The starting design was an 88-residue helical minibinder that lay with its first helix across the target, an LpdD-like chaperone-like domain-containing protein from Candidatus Scatomorpha. Every structure and every change in binding described here was predicted by computation, not measured.

Target sequence: MARVTLFRREVLGFPITAAVTRAGDDLLVQVAGGCREHIGSVSTARFENGELKIDSLLLPHHRDDVVGDKFAKALAERSRATVTVVCGIHFDSPGRDGIREIVECTDSLLEDILSSDVISDK

Starting binder: NLSPEEQDFVDEEIFIIEHEAQEIELKDKSKKAKALAEVYRKIMDNDVEEMAKVFREEKGDKDAAHKKYEKKFDEKAKKKYEEALKKL

Computed backbone of the complex, before any changes:
Amino acid sequence: MARVTLFRREVLGFPITAAVTRAGDDLLVQVAGGCREHIGSVSTARFENGELKIDSLLLPHHRDDVVGDKFAKALAERSRATVTVVCGIHFDSPGRDGIREIVECTDSLLEDILSSDVISDK
Amino acid sequence: NLSPEEQDFVDEEIFIIEHEAQEIELKDKSKKAKALAEVYRKIMDNDVEEMAKVFREEKGDKDAAHKKYEKKFDEKAKKKYEEALKKL
Repeated sequence: MARVTLFRREVLGFPITAAVTRAGDDLLVQVAGGCREHIGSVSTARFENGELKIDSLLLPHHRDDVVGDKFAKALAERSRATVTVVCGIHFDSPGRDGIREIVECTDSLLEDILSSDVISDK
Repeated sequence: NLSPEEQDFVDEEIFIIEHEAQEIELKDKSKKAKALAEVYRKIMDNDVEEMAKVFREEKGDKDAAHKKYEKKFDEKAKKKYEEALKKL
């Protein structure tokens, strides 16, 4: 049975969470948060011939790949495995300063995962 | 190809613009609002090099770059929206 490890930060009064699941040596990550849960993108990163490759699927009128690609690249580089990230983050009327806070929050959340035992326990 | 810092700035602008386009459509279901959101998205899709250029011109100062690009974006969006309205 695959174990889920949960990471959580708050920004603008709402949580952003990452749920990290191992699939053998590989990782499946769901990043979700804000005012409304949804799925906006799928990002997958892996090494092919020593080179990091990434592919992304975007749902119409969503740019969650901005966050999802960052998580997938960083986690694949650290783990040297395939990492797939499903991402859905939405805040109502956050403003430009609010978006910058959201992005900084996701960066901190990513660092929490990178420094955790879930990556080093592979 | 963008540096990691340039890519980070561009990603922030893209996230901002898409949230703004979504908000426009959420608040107003008219053909005019759909046209404005489409203008936002077309600029977003085509302006990555300009975003990166502004970031470099401001020597990596994100606050200054956001303010400078916002002015450029707003001017471009207004002009393109006026043109789009003539076709409705």

At the centre of the interface, binder Phe15 sat among target Arg63, Val66, Ile89, Ile99 and Val103. Further along helix 1, Glu18 lay against the target's His61, His62 and Arg63, while Glu23 reached the loop carrying target Ser93. Acidic side chains from helices 1 and 3 paired with target Arg96 and Arg100.

Trial 1 combined E18S, H19L, R41L and D63F, and predicted affinity was much lower. The variant could not be placed reliably on the target. The original side chains had touched target His61 to Arg63, Pro94, Ile99 and Arg100, so several supports were altered at once and none can be blamed alone. The start remained the working design.

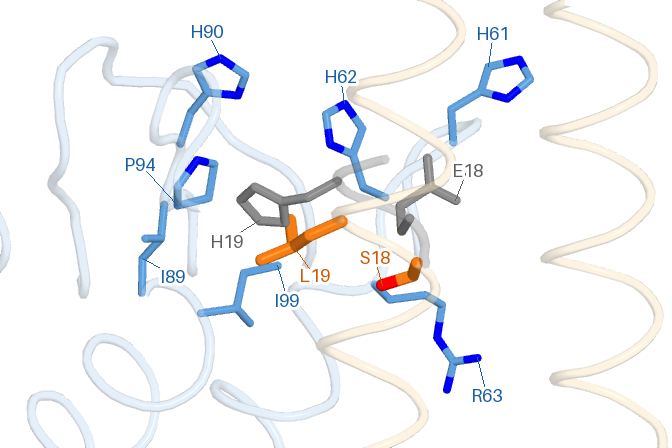
H19L and E18S near target His61 to Arg63, Pro94 and Ile99, with old side chains gray, new ones orange and target residues blue. Here and below, any dashes link polar atoms that lie close in one sampled model; the text goes by what most predictions agree on, which may be fewer bonds.

Trial 2, E12V with H66Y, gave higher predicted affinity and became the working design. Both positions kept their partners, target Val103 and Arg100 respectively. Valine plausibly suited a nonpolar neighbour better than glutamate had, although the tyrosine may also have contributed. Binder Phe15 now reached target Val67, and the salt bridge to Arg100 passed from binder Asp63 to Glu70.

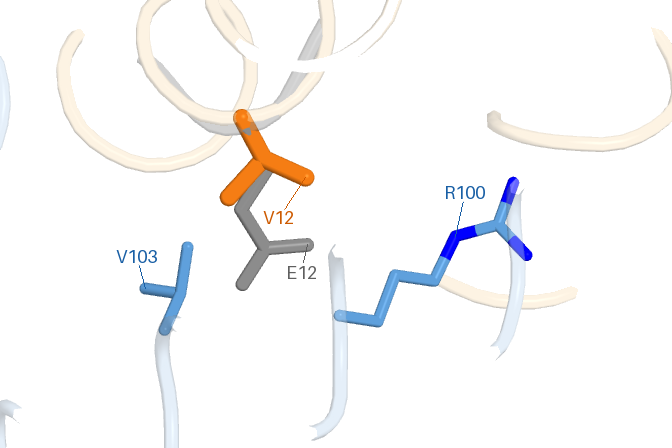
E12V beside target Arg100 and Val103.

With F15V, E18L, E25K and E70D in trial 3, predicted affinity was lower. Of the target residues around the phenylalanine ring, the smaller valine touched only Val66, and binder Leu18 kept target Arg63 but lost both histidines. Binder Asp70 still paired with target Arg100, while Lys25 found no steady partner. The pose shifted, perhaps because the hydrophobic centre was underfilled.

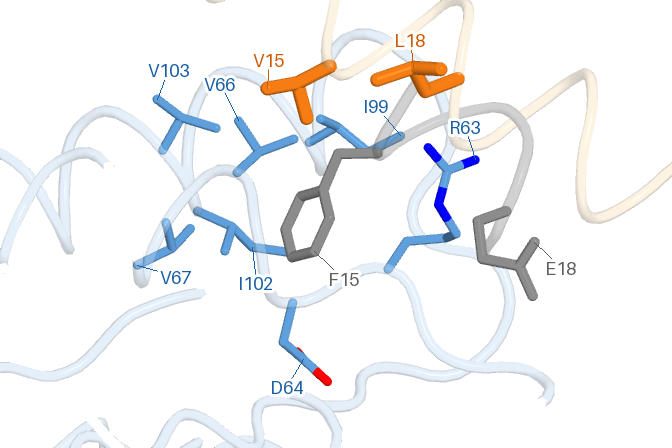
F15V and E18L with target Arg63, Val66, Val67, Ile99 and Val103.

Trial 4 made I14Y, F15L, H19T and E20Q, which lowered predicted affinity. Binder Tyr14 only grazed target Arg63, Leu15 fell short of target Val67, Ile89 and Val103, and Thr19 lost target His90. The neutral Gln20 lay against target Arg96 without the former salt bridge. Thinner packing and the missing charge were both plausible causes.

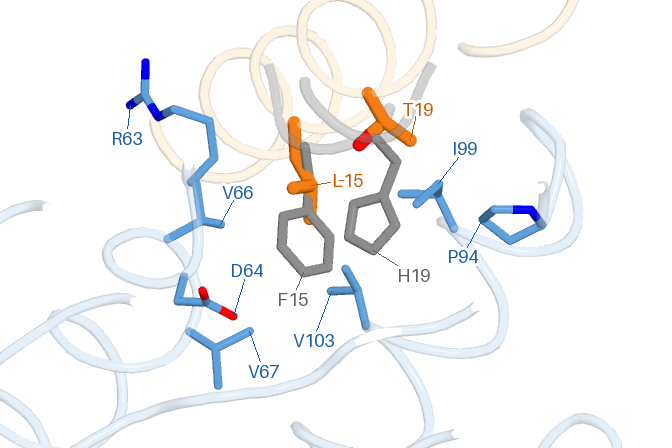
F15L and H19T with target Arg63, Val66, Pro94 and Ile99.

In trial 5, I14Y, E18L, E70S and F73Y left predicted affinity far lower. No dependable pose emerged, so the new contacts were unknown. Binder Ile14 and Glu18 had both rested on target Arg63, and Glu70 had spanned target Arg96 and Arg100, so separate parts of the interface may have been disturbed together.

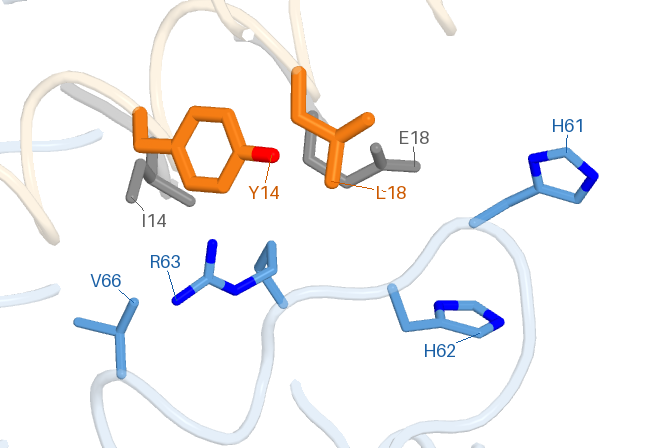
E18L and I14Y near target His61, His62, Arg63 and Val66.

Trial 6 paired E23S with E70L, and predicted affinity fell sharply. Binder Ser23 kept a hydrogen bond to the backbone of target Ser93, but lost the packing and side-chain hydrogen bond that glutamate had made there. Leucine could not form a salt bridge with target Arg100, and binder Asp74 let go of target Arg96. Other binder acids took over both arginines, apparently without making up the loss.

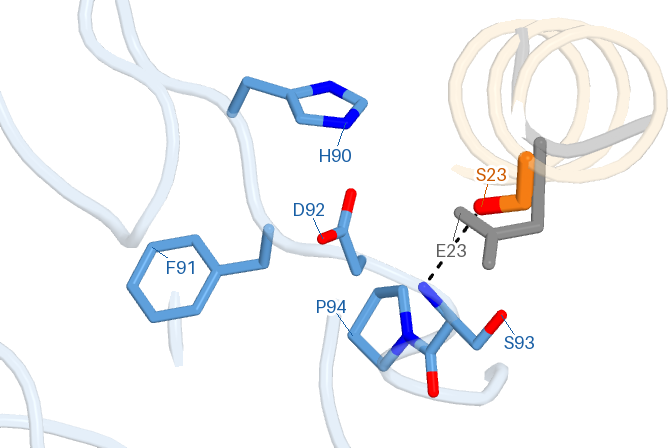
E23S beside target His90 through Pro94.

E20I and F73M, in trial 7, produced a much lower predicted affinity. Binder Glu20 had lain along target Arg96 and paired with its charge, whereas isoleucine hardly reached it. Position 73 only brushed that arginine before and after, making E20I the likelier cause. Binder Gln22 also lost its hold on target His90.

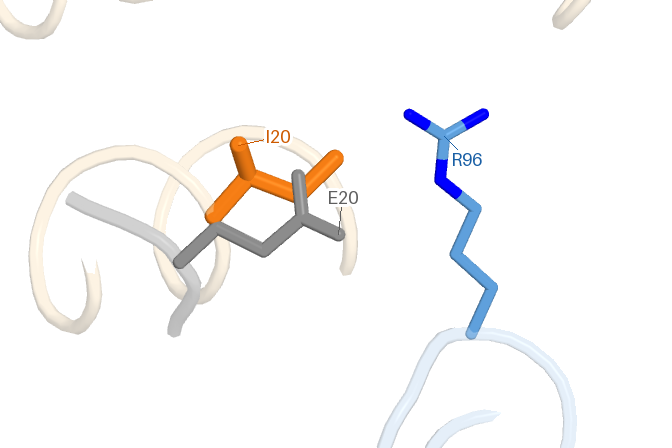
E20I beside target Arg96.

Trial 8 was the single edit D11N, and predicted affinity was essentially unchanged. Asparagine rested on target Val66 just as the similarly sized aspartate had, suggesting that this contact did not need a charge. The edit was not kept.

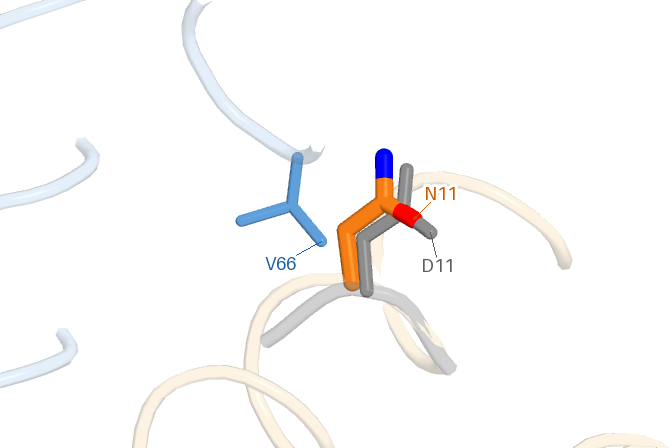
D11N beside target Val66.

Trial 9 brought I14F and E70Q, with far lower predicted affinity. Binder Phe14 stayed on target Arg63 but lost Val66, and binder Gln70 touched target Arg96 without pairing with Arg100. Packing by binder Phe15, Gln22 and Met44 also thinned. The ring may have fitted less well than the compact isoleucine, though the two edits were not separated.

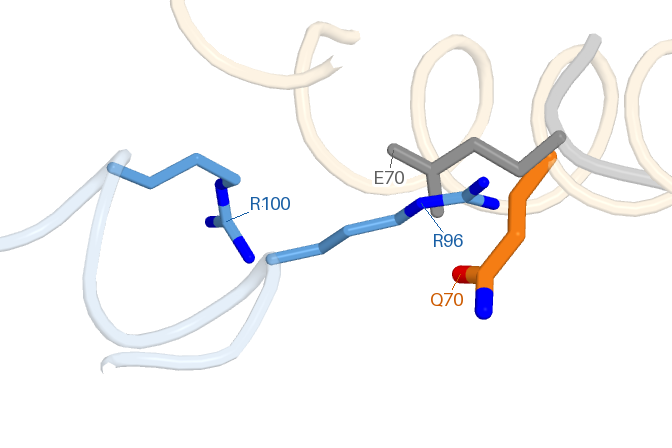
E70Q with target Arg96 and Arg100.

D74N, alone in trial 10, left predicted affinity about level and was not carried forward. This helix 3 position lost its salt bridge to target Arg96, but binder Glu13 picked one up, and binder Asp63 replaced Glu70 as the partner of target Arg100. These acids seemed able to cover for one another.

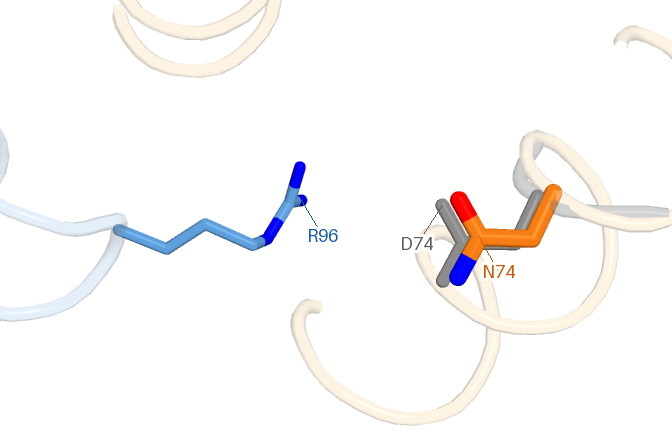
D74N near target Arg96.

Trial 11 tested K27R, and predicted affinity came out lower. The lysine had hydrogen-bonded to target Ser93, which arginine merely grazed. Binder Glu23 also stopped packing against that serine, and Glu70 lost its bridge to target Arg100. Despite new hydrogen bonds to target His90 and Phe91, the bulkier side chain may have unsettled the fit along the loop.

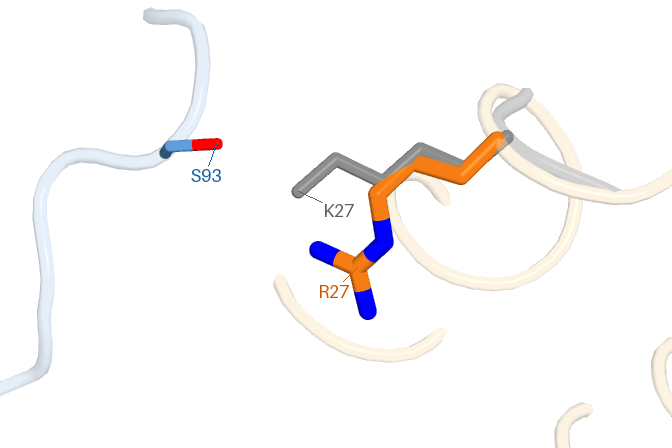
K27R beside target Ser93.

For E23Y with R41Q in trial 12, predicted affinity was much lower. The binder had no trustworthy placement. Its Glu23 had hydrogen-bonded to target Ser93, and Arg41 on helix 2 had leaned on target His61. A large ring may have been hard to accommodate at the loop, but there were no new contacts to confirm this.

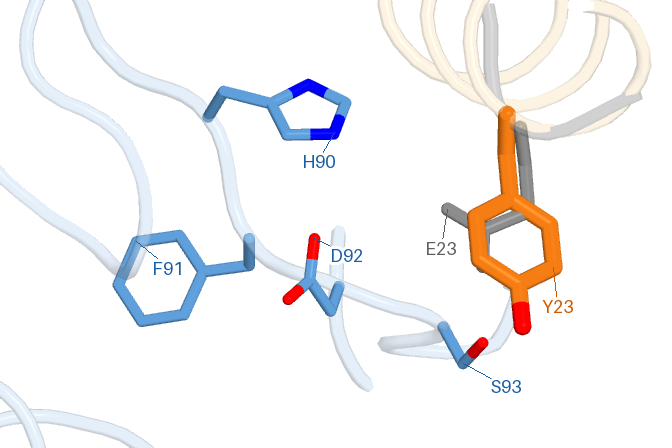
E23Y laid onto the earlier design's pose, with target His90 through Ser93.

Trial 13 combined F15Y, H19N, E23D and E70N, and its higher predicted affinity made it the working design. Binder Tyr15 kept an aromatic ring against target Arg63, Ile99 and Val103, and Asn19 touched target Pro94 and Ile99. The shorter Asp23 still bonded to target Ser93 while avoiding the like charge of Asp92, possibly easing repulsion. Binder Asn70 rested on target Arg96, leaving Arg100 to binder Asp63, so an acid at position 70 was evidently dispensable. No single edit could be credited.

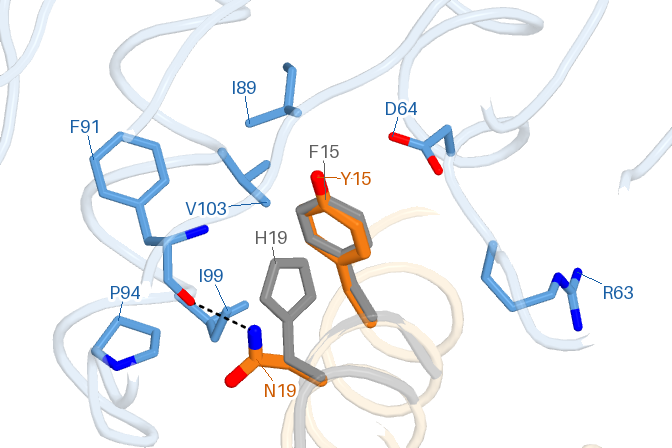
F15Y and H19N with target Arg63, Phe91, Pro94, Ile99 and Val103.

Trial 14 introduced E20W, L26P, K27M and F73Y, and predicted affinity dropped. Tryptophan covered target Gly95 and Arg96 but gave up the salt bridge, methionine lost the hydrogen bond to target Ser93, and binder position 73 stayed marginal. Proline, which tends to break helices, had no steady contact. The pose shifted, and binder Asp11, Ile14 and Glu18 each lost some packing.

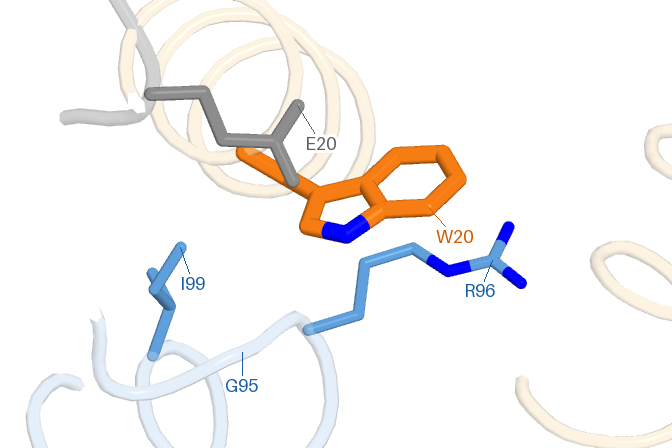
E20W with target Gly95, Arg96 and Ile99.

Trial 15 made only L26R, and predicted affinity was higher. Leucine had scarcely touched target Asp92, whereas arginine packed against it, formed a salt bridge and hydrogen-bonded to target Ser93. These gains apparently outweighed the like charges now close together, binder Arg26 near target Arg36 and binder Asp23 near target Asp92. The edit joined the working design.

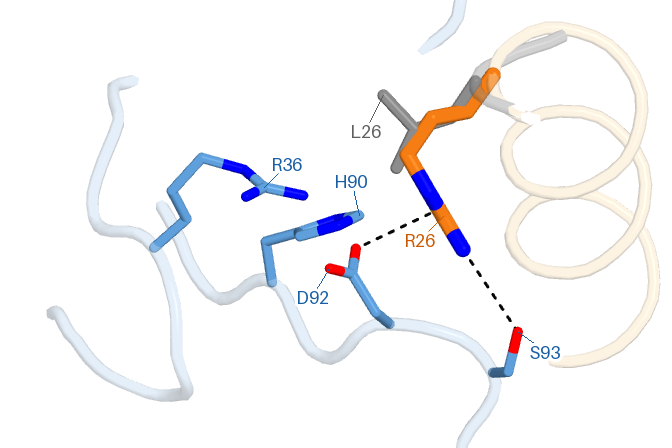
L26R with target Arg36, His90, Asp92 and Ser93.

Y15R, N19D, K27Y and D63N followed in trial 16, sending predicted affinity far lower. No reliable pose was found. Charges had replaced two side chains that lay on the hydrophobic target Ile99, a plausible penalty, but the other edits also replaced partners of target Ser93 and Arg100.

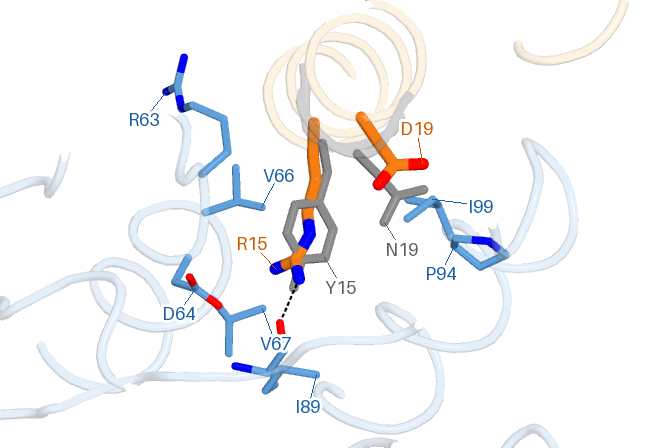
Y15R and N19D near target Arg63, Val66, Ile89, Pro94 and Ile99.

Trial 17 carried E5A, E13Q, K27L and K72V; predicted affinity rose, and all four entered the working design. Binder positions 5, 13 and 72 had no steady target contact before or after, and Leu27 gave up a hydrogen bond to target Ser93, so the edited sites did not explain the gain. Elsewhere, binder Asp8 paired with target Lys70, and binder Tyr66 gained contacts with target Arg96 and the Asp97 backbone, hinting at an indirect effect.

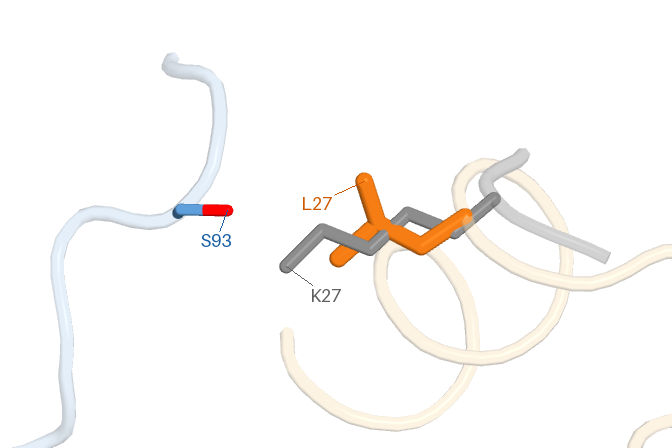
K27L beside target Ser93.

In trial 18, I16V and E20R made predicted affinity much lower. The binder adopted a different pose, with its position 16 moving from target Arg96 and Ile99 to Arg63 and Val66. Binder Arg20 had no stable partner. Repulsion from target Arg96, which the glutamate had attracted, may have driven the move.

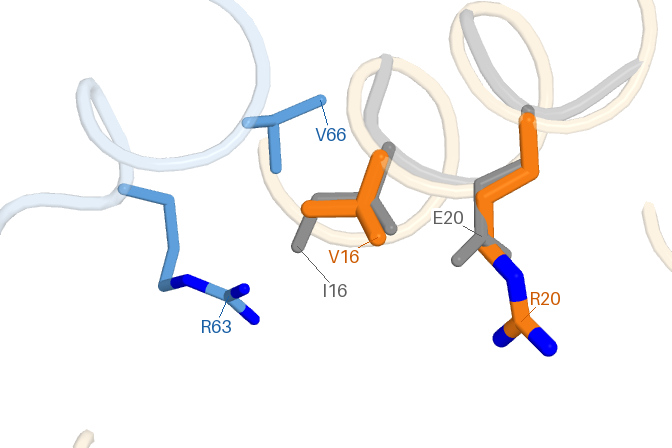
I16V and E20R with target Arg63 and Val66, the old binder laid onto the new pose.

Trial 19 reversed a charge with R26E, and predicted affinity fell steeply. The glutamate kept none of the arginine's contacts with target Asp92 and Ser93, and packing loosened as far away as binder Asp11, Ile14 and Tyr15. Together with L26R, this suggested that the position answered to the negative Asp92 more than to the target's positive Arg36.

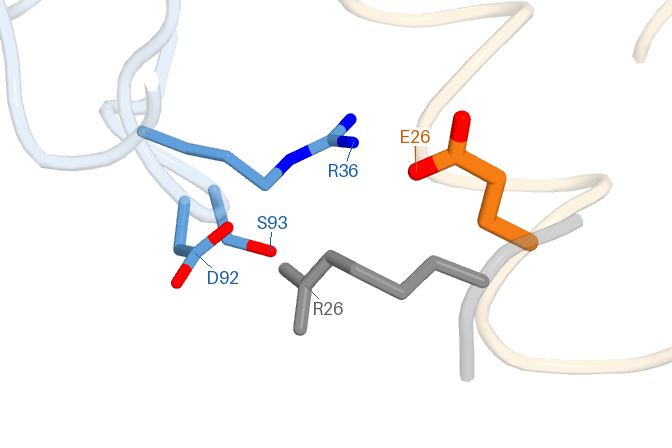
R26E with target Arg36, Asp92 and Ser93.

The best design overall was the one from trial 17, with far higher predicted affinity than the start. It carried E5A, E12V, E13Q, F15Y, H19N, E23D, L26R, K27L, H66Y, E70N and K72V, and its interface was modelled with confidence.

Final binder: NLSPAEQDFVDVQIYIIENEAQDIERLDKSKKAKALAEVYRKIMDNDVEEMAKVFREEKGDKDAAYKKYNKVFDEKAKKKYEEALKKL

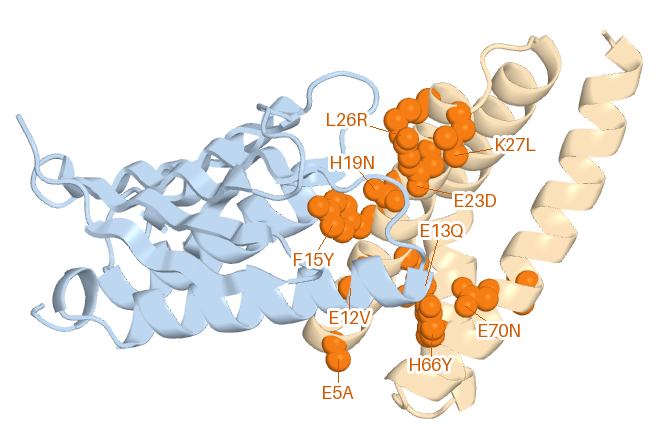
The whole final complex, with the target pale blue, the binder pale orange and side chains that differ from the start as orange spheres.

Against this target, the predictions favored a helix with a hydrophobic centre and matched charges around it. The centre took an aromatic ring at binder position 15, over target Arg63, Val66, Val67, Ile99 and Val103, flanked by branched aliphatic side chains at 12, 14 and 16. The best-isolated preference was arginine at 26, facing target Asp92. Glutamate at 20, paired with target Arg96, and glutamate at 18, against target His61 to Arg63, also looked important: every variant replacing either fared worse, though always alongside other edits. Asparagine at 19, aspartate at 23 and tyrosine at 66 belonged to favored combinations, while the binder's charges at 11, 70 and 74 could be spared.

The predictions disfavored an acid at binder position 26 and arginine at 27. On the less direct evidence of combined edits, they also argued against a smaller or charged side chain at 15, aromatic rings at 14 or 23, proline within helix 1, and any loss of the negative charge at 20.